Target, a bacterial ribonuclease H: MQTLYTDGSCLGNPGAGGWAVVAQFSDGTTAHWHGGAAHSTNNRMELMGAIRALELVQDISTPVTLFTDSRYVLDGINRWIKNWKQNQWRTASKQPVKNHDLWVRLDELNHSLVHWQWVRGHAGNAGNEACDAIAQAAAREYLQ

Starting design, a 63-residue minibinder: MRKKRLSKSQKKEAERFLEIAIKKLKESDEEKATVILDLGDVVFVYKFRKDKKVGEWVVRRKQ

Here is the predicted structure of the unmutated complex.
Amino acid sequence: MQTLYTDGSCLGNPGAGGWAVVAQFSDGTTAHWHGGAAHSTNNRMELMGAIRALELVQDISTPVTLFTDSRYVLDGINRWIKNWKQNQWRTASKQPVKNHDLWVRLDELNHSLVHWQWVRGHAGNAGNEACDAIAQAAAREYLQ
Amino acid sequence: MRKKRLSKSQKKEAERFLEIAIKKLKESDEEKATVILDLGDVVFVYKFRKDKKVGEWVVRRKQ
């Protein structure tokens, strides 16, 4: 079983943002993938991290565990998306769902072999803390 | 298993990670991104820049 961690960070709201994915392979080797944007939000960067992680595992045949410290991402993928799709991606007040473009992409990539797990941020989980540090460093690359 | 033959599973996972990440970056609107694969005895670094050509490789082999 592979383990993935995702995180996003933003140095302003809006501001310079970074996302990161940390992958742990079955033999204990690791990889990471990071990027960012000059003008974004924390929620968009957390969604981007999740999207990039799912892109790595589209064709898996065995379960993968995907950790995030984002209640926004988890509540969306596990709870809100069902209602949003029934309501043509509009809120109860008839406004378009915020970050609709990223939510549609995340929903398209999600599948049953991905086991989403919450992890408390900044609480000593080594994989989450590495991912957070990478996302913050990536965001700083967009400061100028 | 015999000897120094590279594990097909380990090599496949590493190559697949890089292949997927690079393909998605080329299809994306990302201005830049970095993919790093640490295999212990070798580290692969791919630095992507959209405003140039494809990315640039930095590969370090073990001694």
């Amino acid at each position: 079983m592979q383990t993935l961690y995702t995180d996003g960070s933003c140095l302003g709201n809006p501001g310079a943002g970074g996302w990161a994915v940390v992958a742990q392979f079955s033999d204990g080797t690791t990889a990471h993938w990071h990027g960012g944007a000059a003008h974004s939000t924390n929620n968009r960067m957390e969604l981007m991290g999740a999207i990039r992680a799912l892109e790595l595992v589209q064709d898996i045949s065995t379960p993968v565990t995907l950790f995030t410290d984002s209640r926004y991402v988890l509540d969306g993928i596990n709870r809100w998306i069902k209602n949003w799709k029934q309501n043509q991606w509009r809120t109860a007040s008839k406004q378009p769902v915020k970050n609709h473009d990223l939510w549609v992409r995340l929903d398209e990539l999600n599948h049953s072999l991905v086991h989403w797990q919450w992890v408390r941020g900044h609480a000593g989980n080594a994989g989450n803390e590495a991912c957070d540090a990478i996302a913050q460093a990536a965001a700083r690359e967009y400061l100028q | 298993m015999r000897k120094k033959r590279l594990s097909k599973s380990q090599k496949k996972e590493a190559e697949r990670f890089l292949e997927i990440a690079i393909k998605k970056l080329k299809e994306s609107d990302e201005e830049k991104a970095t993919v790093i694969l640490d295999l212990g005895d070798v580290v692969f670094v791919y630095k992507f820049r959209k405003d140039k050509k494809v990315g640039e490789w930095v590969v370090r082999r073990k001694q």

The binder's first strand pairs with the target strand running from Thr30 to His34. Beside it, the binder's first helix covers a largely hydrophobic patch formed by target Phe25, Trp33 and Leu56, with charged residues around the rim. All structures and outcomes here are computed predictions, and none has been measured in the lab.

## Design 1: position 32

Lys32→Tyr, in the binder's first strand, is predicted to be severely damaging. Lys32 rests against target Tyr142 and hydrogen-bonds to it through its backbone. The variant cannot be placed reliably, so a poor fit for the rigid ring is only a guess.

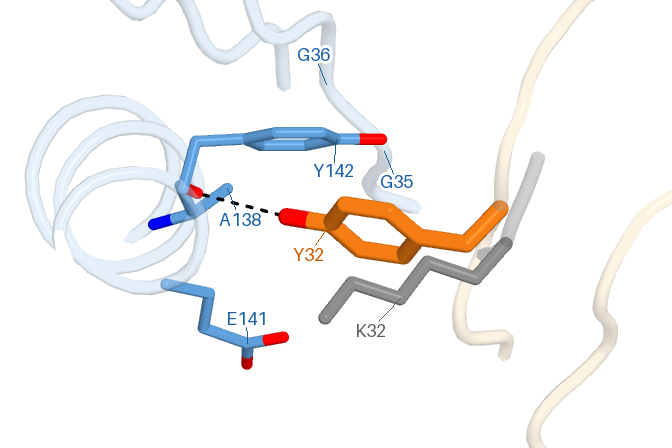
Lys32→Tyr near target Glu141 and Tyr142, with the old side chain gray, the new one orange and target residues blue. In every panel, a dashed line is a polar contact in that particular model; some don't hold up in repeat predictions, and the text doesn't count them.

## Design 2: position 21

With Ala21→Met in the helix, the modelled interface deteriorates. Ala21 lies against target Trp33, where a longer side chain may lack room, though no dependable pose emerges to confirm this.

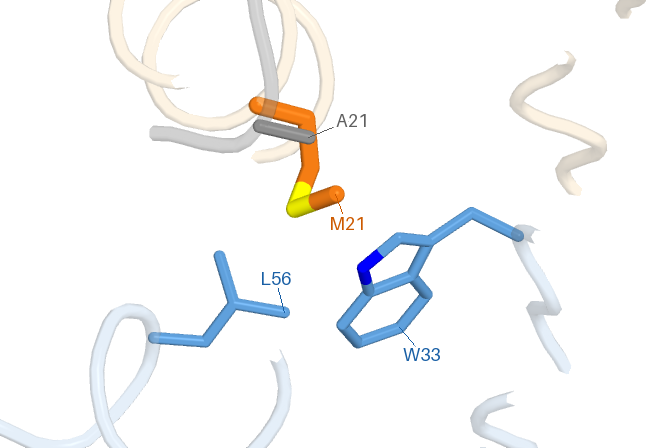
Ala21→Met near target Trp33 and Leu56.

## Design 3: positions 13 and 32

Glu13→Ile and Lys32→Glu together are predicted to destabilize the complex greatly. Isoleucine cannot make the helical Glu13's hydrogen bonds to target Gln2 and Ser26, while the other swap reverses a charge near target Glu141. The binder's placement is uncertain, and either could be responsible.

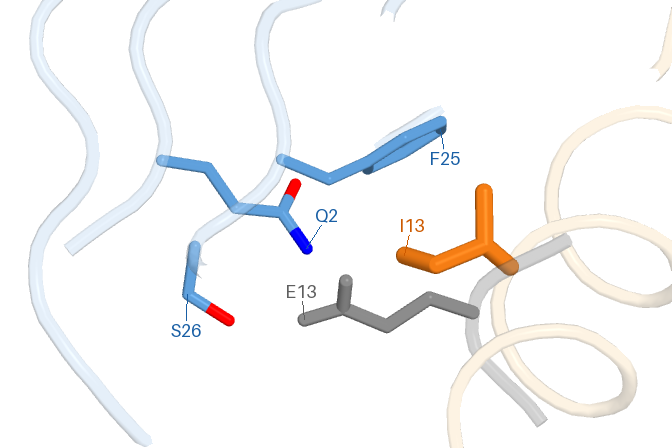
Glu13→Ile, laid onto the earlier pose, near target Gln2, Phe25 and Ser26.

## Design 4: positions 24, 35 and 38

Lys24→Tyr, Val35→Tyr and Asp38→Gln are predicted to be damaging as a set. On the helix, Tyr24 keeps the lysine's contact with target Glu55 but loses Trp33 and a hydrogen bond to Gln58. Both strand positions retain their partners, while binder Phe17 slips off target Ala23 and Ala31, suggesting a shifted helix.

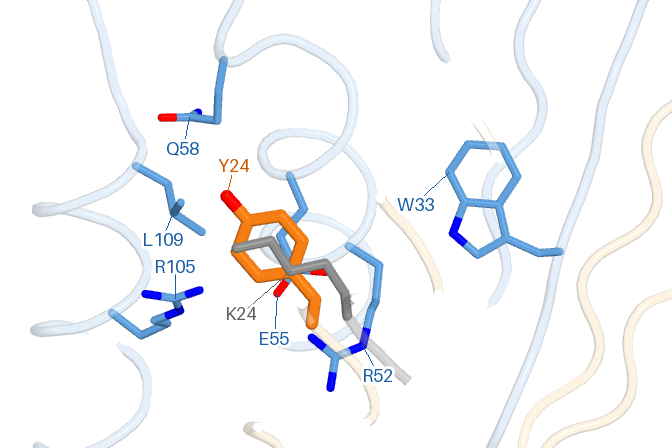
Lys24→Tyr near target Trp33, Glu55 and Gln58.

## Design 5: positions 24 and 32

The modelled interface deteriorates under Lys24→His and Lys32→Asp. Both remove a long, positive side chain near a target glutamate, Glu55 and Glu141 respectively. Without a trustworthy pose, their effects cannot be separated.

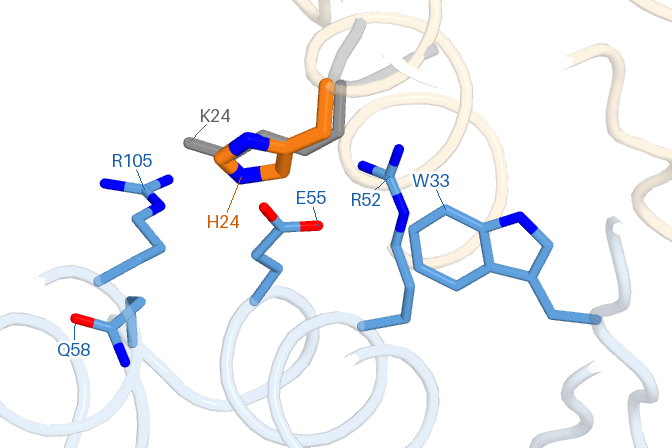
Lys24→His near target Trp33, Glu55 and Gln58.

## Design 6: position 24

Lys24→Ala is predicted to be tolerated, with essentially no change. Alanine still touches target Trp33 and Glu55, so the lost hydrogen bond to Gln58 seems dispensable here. The starting sequence remains the working design.

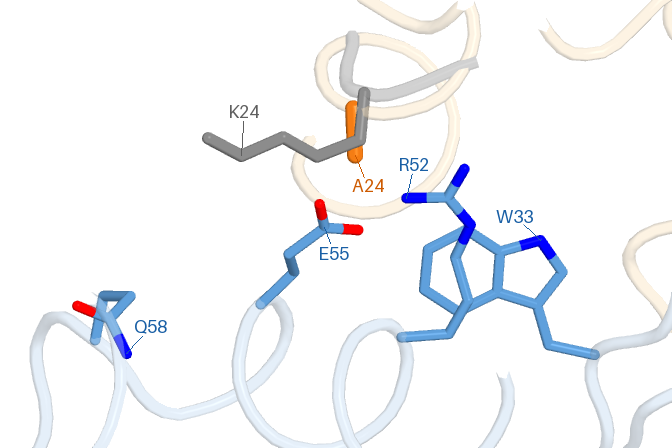
Lys24→Ala near target Trp33, Glu55 and Gln58.

## Design 7: position 33

Ala33→Gly, in the pairing strand, is predicted to stabilize the complex and enters the working design. Alanine only grazes target Trp33, His34 and Gly35, and glycine just the latter two. Removing the methyl may let the neighboring chain settle: binder Glu31 now meets target Tyr142, and binder Lys32 reaches target Glu141.

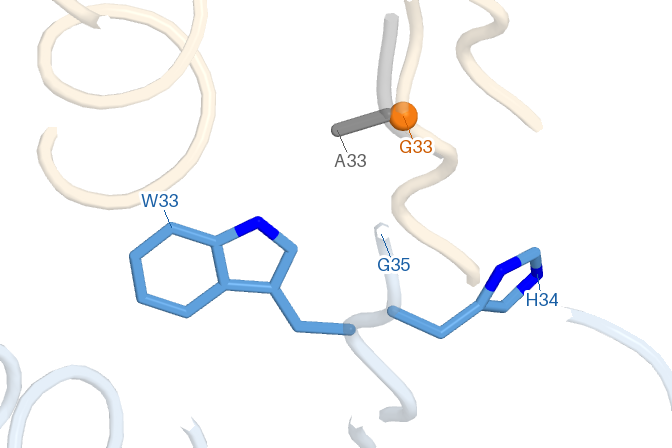
Ala33→Gly opposite target Trp33, His34 and Gly35.

## Design 8: positions 10, 13 and 25

The helix swaps Gln10→Ser, Glu13→Asp and Leu25→Val are jointly predicted to be advantageous, and all are kept. Where glutamine merely leans on target Asp27, Ser10 hydrogen-bonds to the backbone and side chains of Ser26 and Asp27. Asp13 trades a hydrogen bond to target Met1's backbone for contact with Phe25, and Val25 stays on target Trp33.

Binder Leu6, Ser7 and Ala14 also gain contacts, although Phe17 leaves target Phe25. Shorter side chains may let the helix sit closer, but no single swap can be credited.

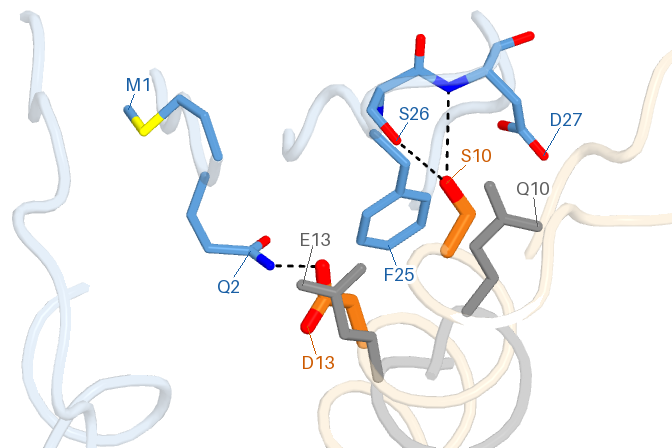
Gln10→Ser and Glu13→Asp near target Met1, Phe25, Ser26 and Asp27.

## Design 9: positions 20, 37 and 39

Combining Ile20→Ala, Leu37→Ile and Leu39→Phe is predicted to be highly damaging. Ala20 in the helix nearly loses target Leu56, and Phe39 in the loop after the strand nearly loses target Thr29. Ile37 gains contact with target Ala31, but binder Ser10's bonds to the target backbone disappear, as does binder Arg16's salt bridge to target Asp59.

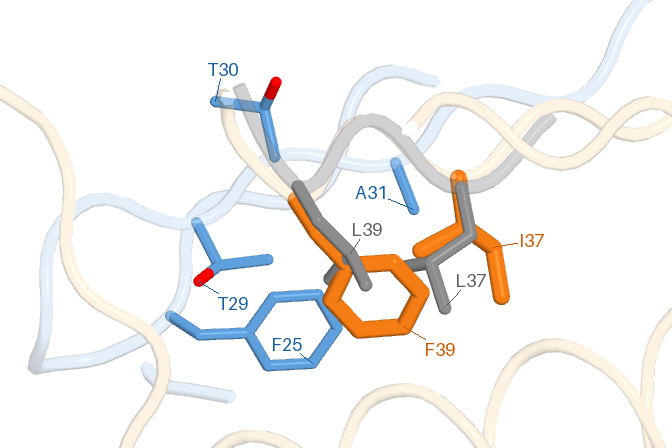
Leu37→Ile and Leu39→Phe near target Phe25, Thr29 and Ala31.

## Design 10: positions 37 and 39

With Leu37→Phe and Leu39→Phe, the modelled interface deteriorates sharply. Phe37 reaches target Ala31, but Phe39 abandons target Thr29. Binder Ser10, Ser28 and Glu30 also lose hydrogen bonds, suggesting that the added bulk unsettles the whole binder.

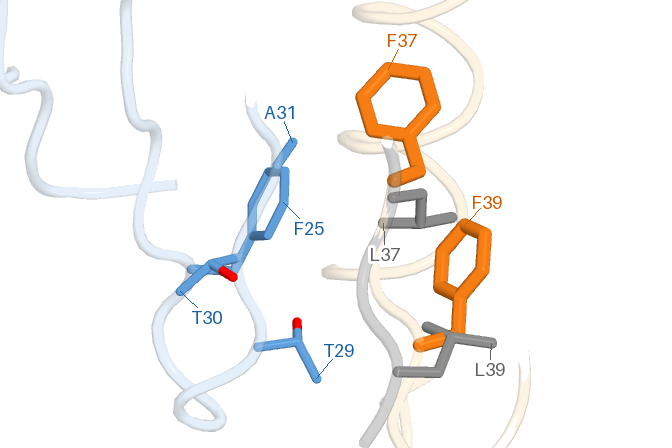
Leu37→Phe and Leu39→Phe near target Phe25, Thr29 and Ala31.

## Design 11: position 37

Leu37→Asn alone is predicted to destabilize the complex severely. This strand leucine only brushes target Phe25, Thr30 and Ala31, and the variant has no reliable pose, so contacts explain little. Leucine's shape and hydrophobicity may support the binder's own fold.

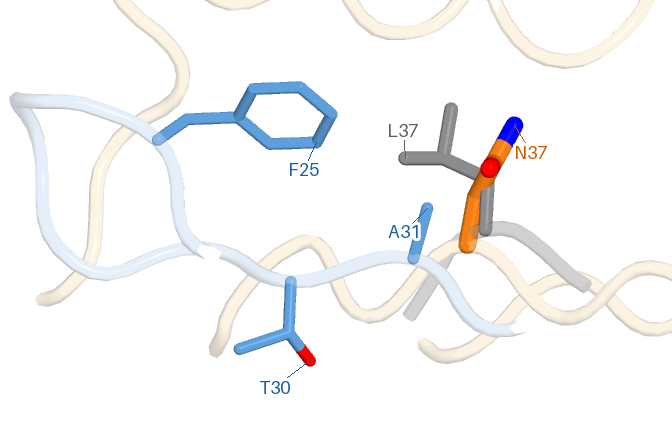
Leu37→Asn near target Phe25, Thr30 and Ala31.

## Design 12: positions 9 and 13

Ser9→Arg with Asp13→Ile, both early in the helix, is predicted to be very damaging. Ser9 hardly reaches target Ser26, while Asp13 lies against target Phe25. The variant's pose is unresolved, but isoleucine at 13 also appears in design 3, hinting that this position favors a polar residue.

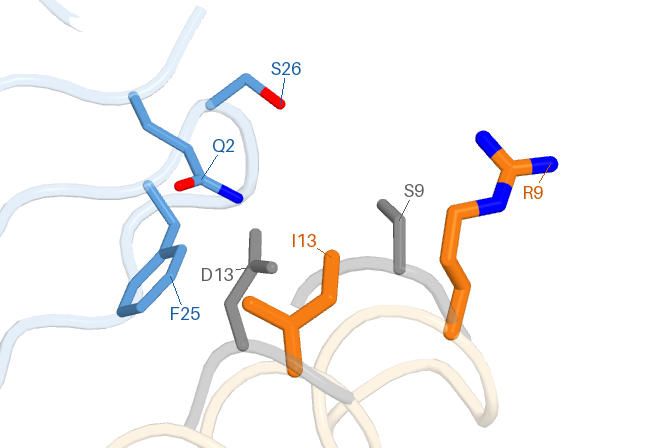
Asp13→Ile and Ser9→Arg near target Gln2, Phe25 and Ser26.

## Design 13: positions 11 and 36

With Lys11→Arg and Ile36→Ser, the modelled interface improves, and both join the working design. Helix position 11 makes no lasting target contact either way. Ser36 preserves the backbone pairing with target His32 and replaces nonpolar contact with a hydrogen bond to that histidine. This is the likelier source of the gain, though it is not tested alone.

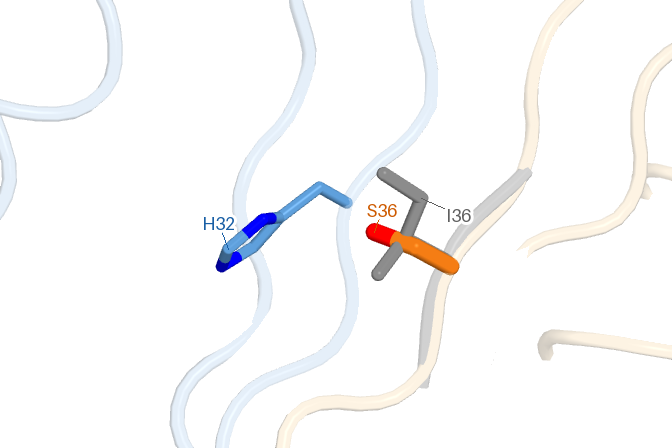
Ile36→Ser beside target His32.

## Design 14: positions 17, 20 and 24

Phe17→Val, Ile20→Val and Lys24→Ala, along one helix face, are predicted to destabilize the complex greatly. Phe17 spans target Ala23, Ala31, His32, Trp33 and Leu56, whereas valine reaches only Phe25 and Leu56. Val20 retains target Leu56, but Ala24 forfeits the salt bridge that Lys24 now makes with target Glu55. Binder Ser10 loses hydrogen bonds too, so the cost may be shared.

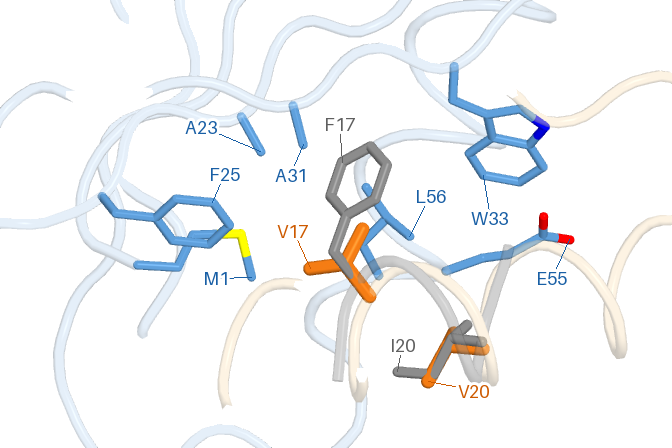
Phe17→Val and Ile20→Val near target Ala23, Phe25, Trp33 and Leu56.

## Design 15: position 9

Ser9→Arg by itself is predicted to be tolerated, with no clear change, and is not kept. Arginine only skims target Gln2 and Ser26, and binder Arg16's salt bridge to target Asp59 disappears without evident cost. This points to Asp13→Ile in design 12, although the background sequence differs.

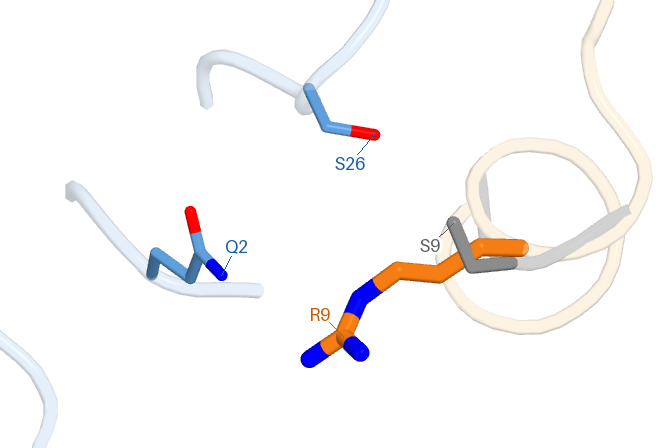
Ser9→Arg near target Gln2 and Ser26.

## Design 16: positions 16 and 37

The modelled interface deteriorates steeply with Arg16→Tyr and Leu37→Lys. Tyrosine cannot form the helix's salt bridge to target Asp59, and lysine puts a charge near target Phe25. No convincing pose results, but designs 11 and 15 make position 37 the stronger suspect.

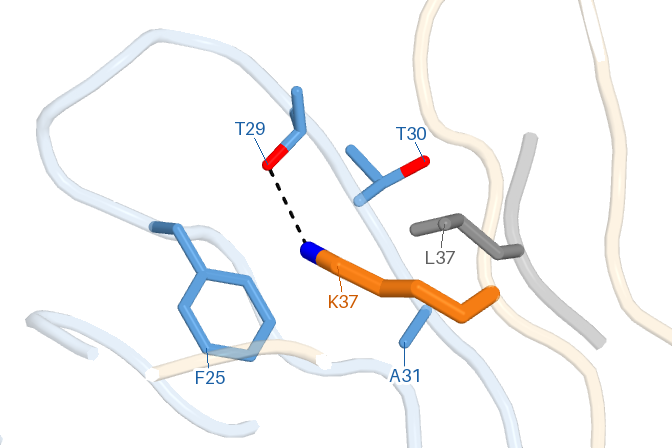
Leu37→Lys near target Phe25, Thr30 and Ala31.

## Design 17: positions 24 and 31

Lys24→Ala plus Glu31→Phe is predicted to be strongly damaging. Phe31, in the loop before the strand, keeps glutamate's contact with target Tyr142. Ala24 stays on target Trp33 but loses Glu55, and binder Ser10 again sheds hydrogen bonds. Since Lys24→Ala is neutral in design 6, either the newer salt bridge matters or Phe31 is at fault.

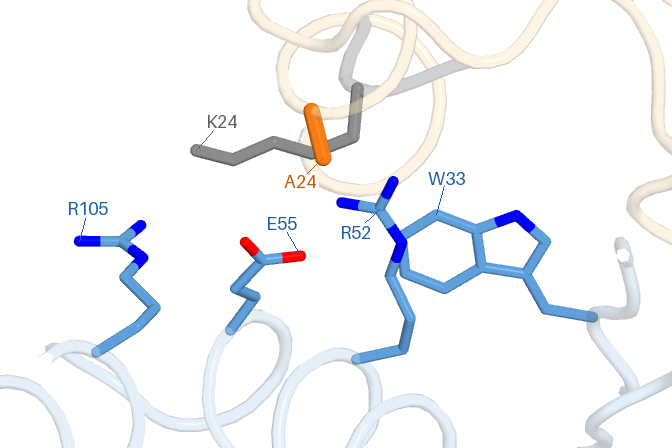
Lys24→Ala near target Trp33, Glu55 and Arg105.

## What the target wants

The best design is design 13: MRKKRLSKSSRKDAERFLEIAIKKVKESDEEKGTVSLDLGDVVFVYKFRKDKKVGEWVVRRKQ

It carries Gln10→Ser, Lys11→Arg, Glu13→Asp, Leu25→Val, Ala33→Gly and Ile36→Ser. Its interface is modelled confidently and is predicted to be far better than the starting one.

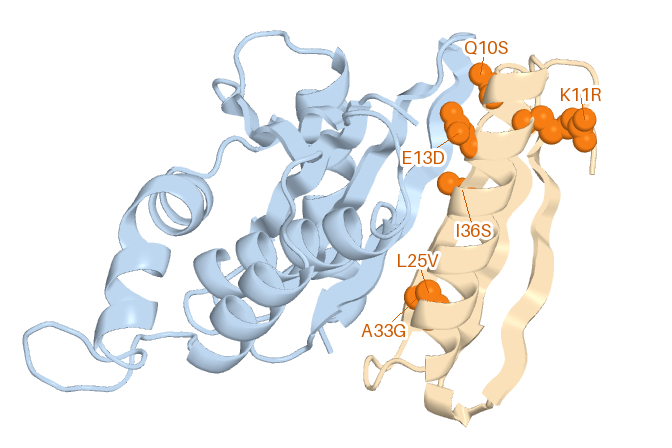
The final complex, with the target pale blue, the binder pale orange and changed side chains as orange spheres.

The predictions favor a binder strand whose positions 34, 36 and 38 pair with target His34, His32 and Thr30, with glycine at 33 and a small hydrogen-bonding side chain at 36. On the helix, they favor aromatic Phe17 over the hydrophobic patch, Ile20 against target Leu56, and compact Ala21 and Val25 against target Trp33. Short polar residues at binder 10 and 13 suit the target's Phe25–Asp27 stretch.

At the rim, the favored design has Lys24 facing target Glu55, Lys32 beside target Glu141 and Tyr142, and an untested Glu30 bridging to target Arg52. The predictions argue against replacing binder Lys32 or Leu37 and against methionine at 21. Isoleucine at 13, phenylalanine at 39 and smaller residues at 17 and 20 also look best avoided, though that evidence comes only from combined swaps.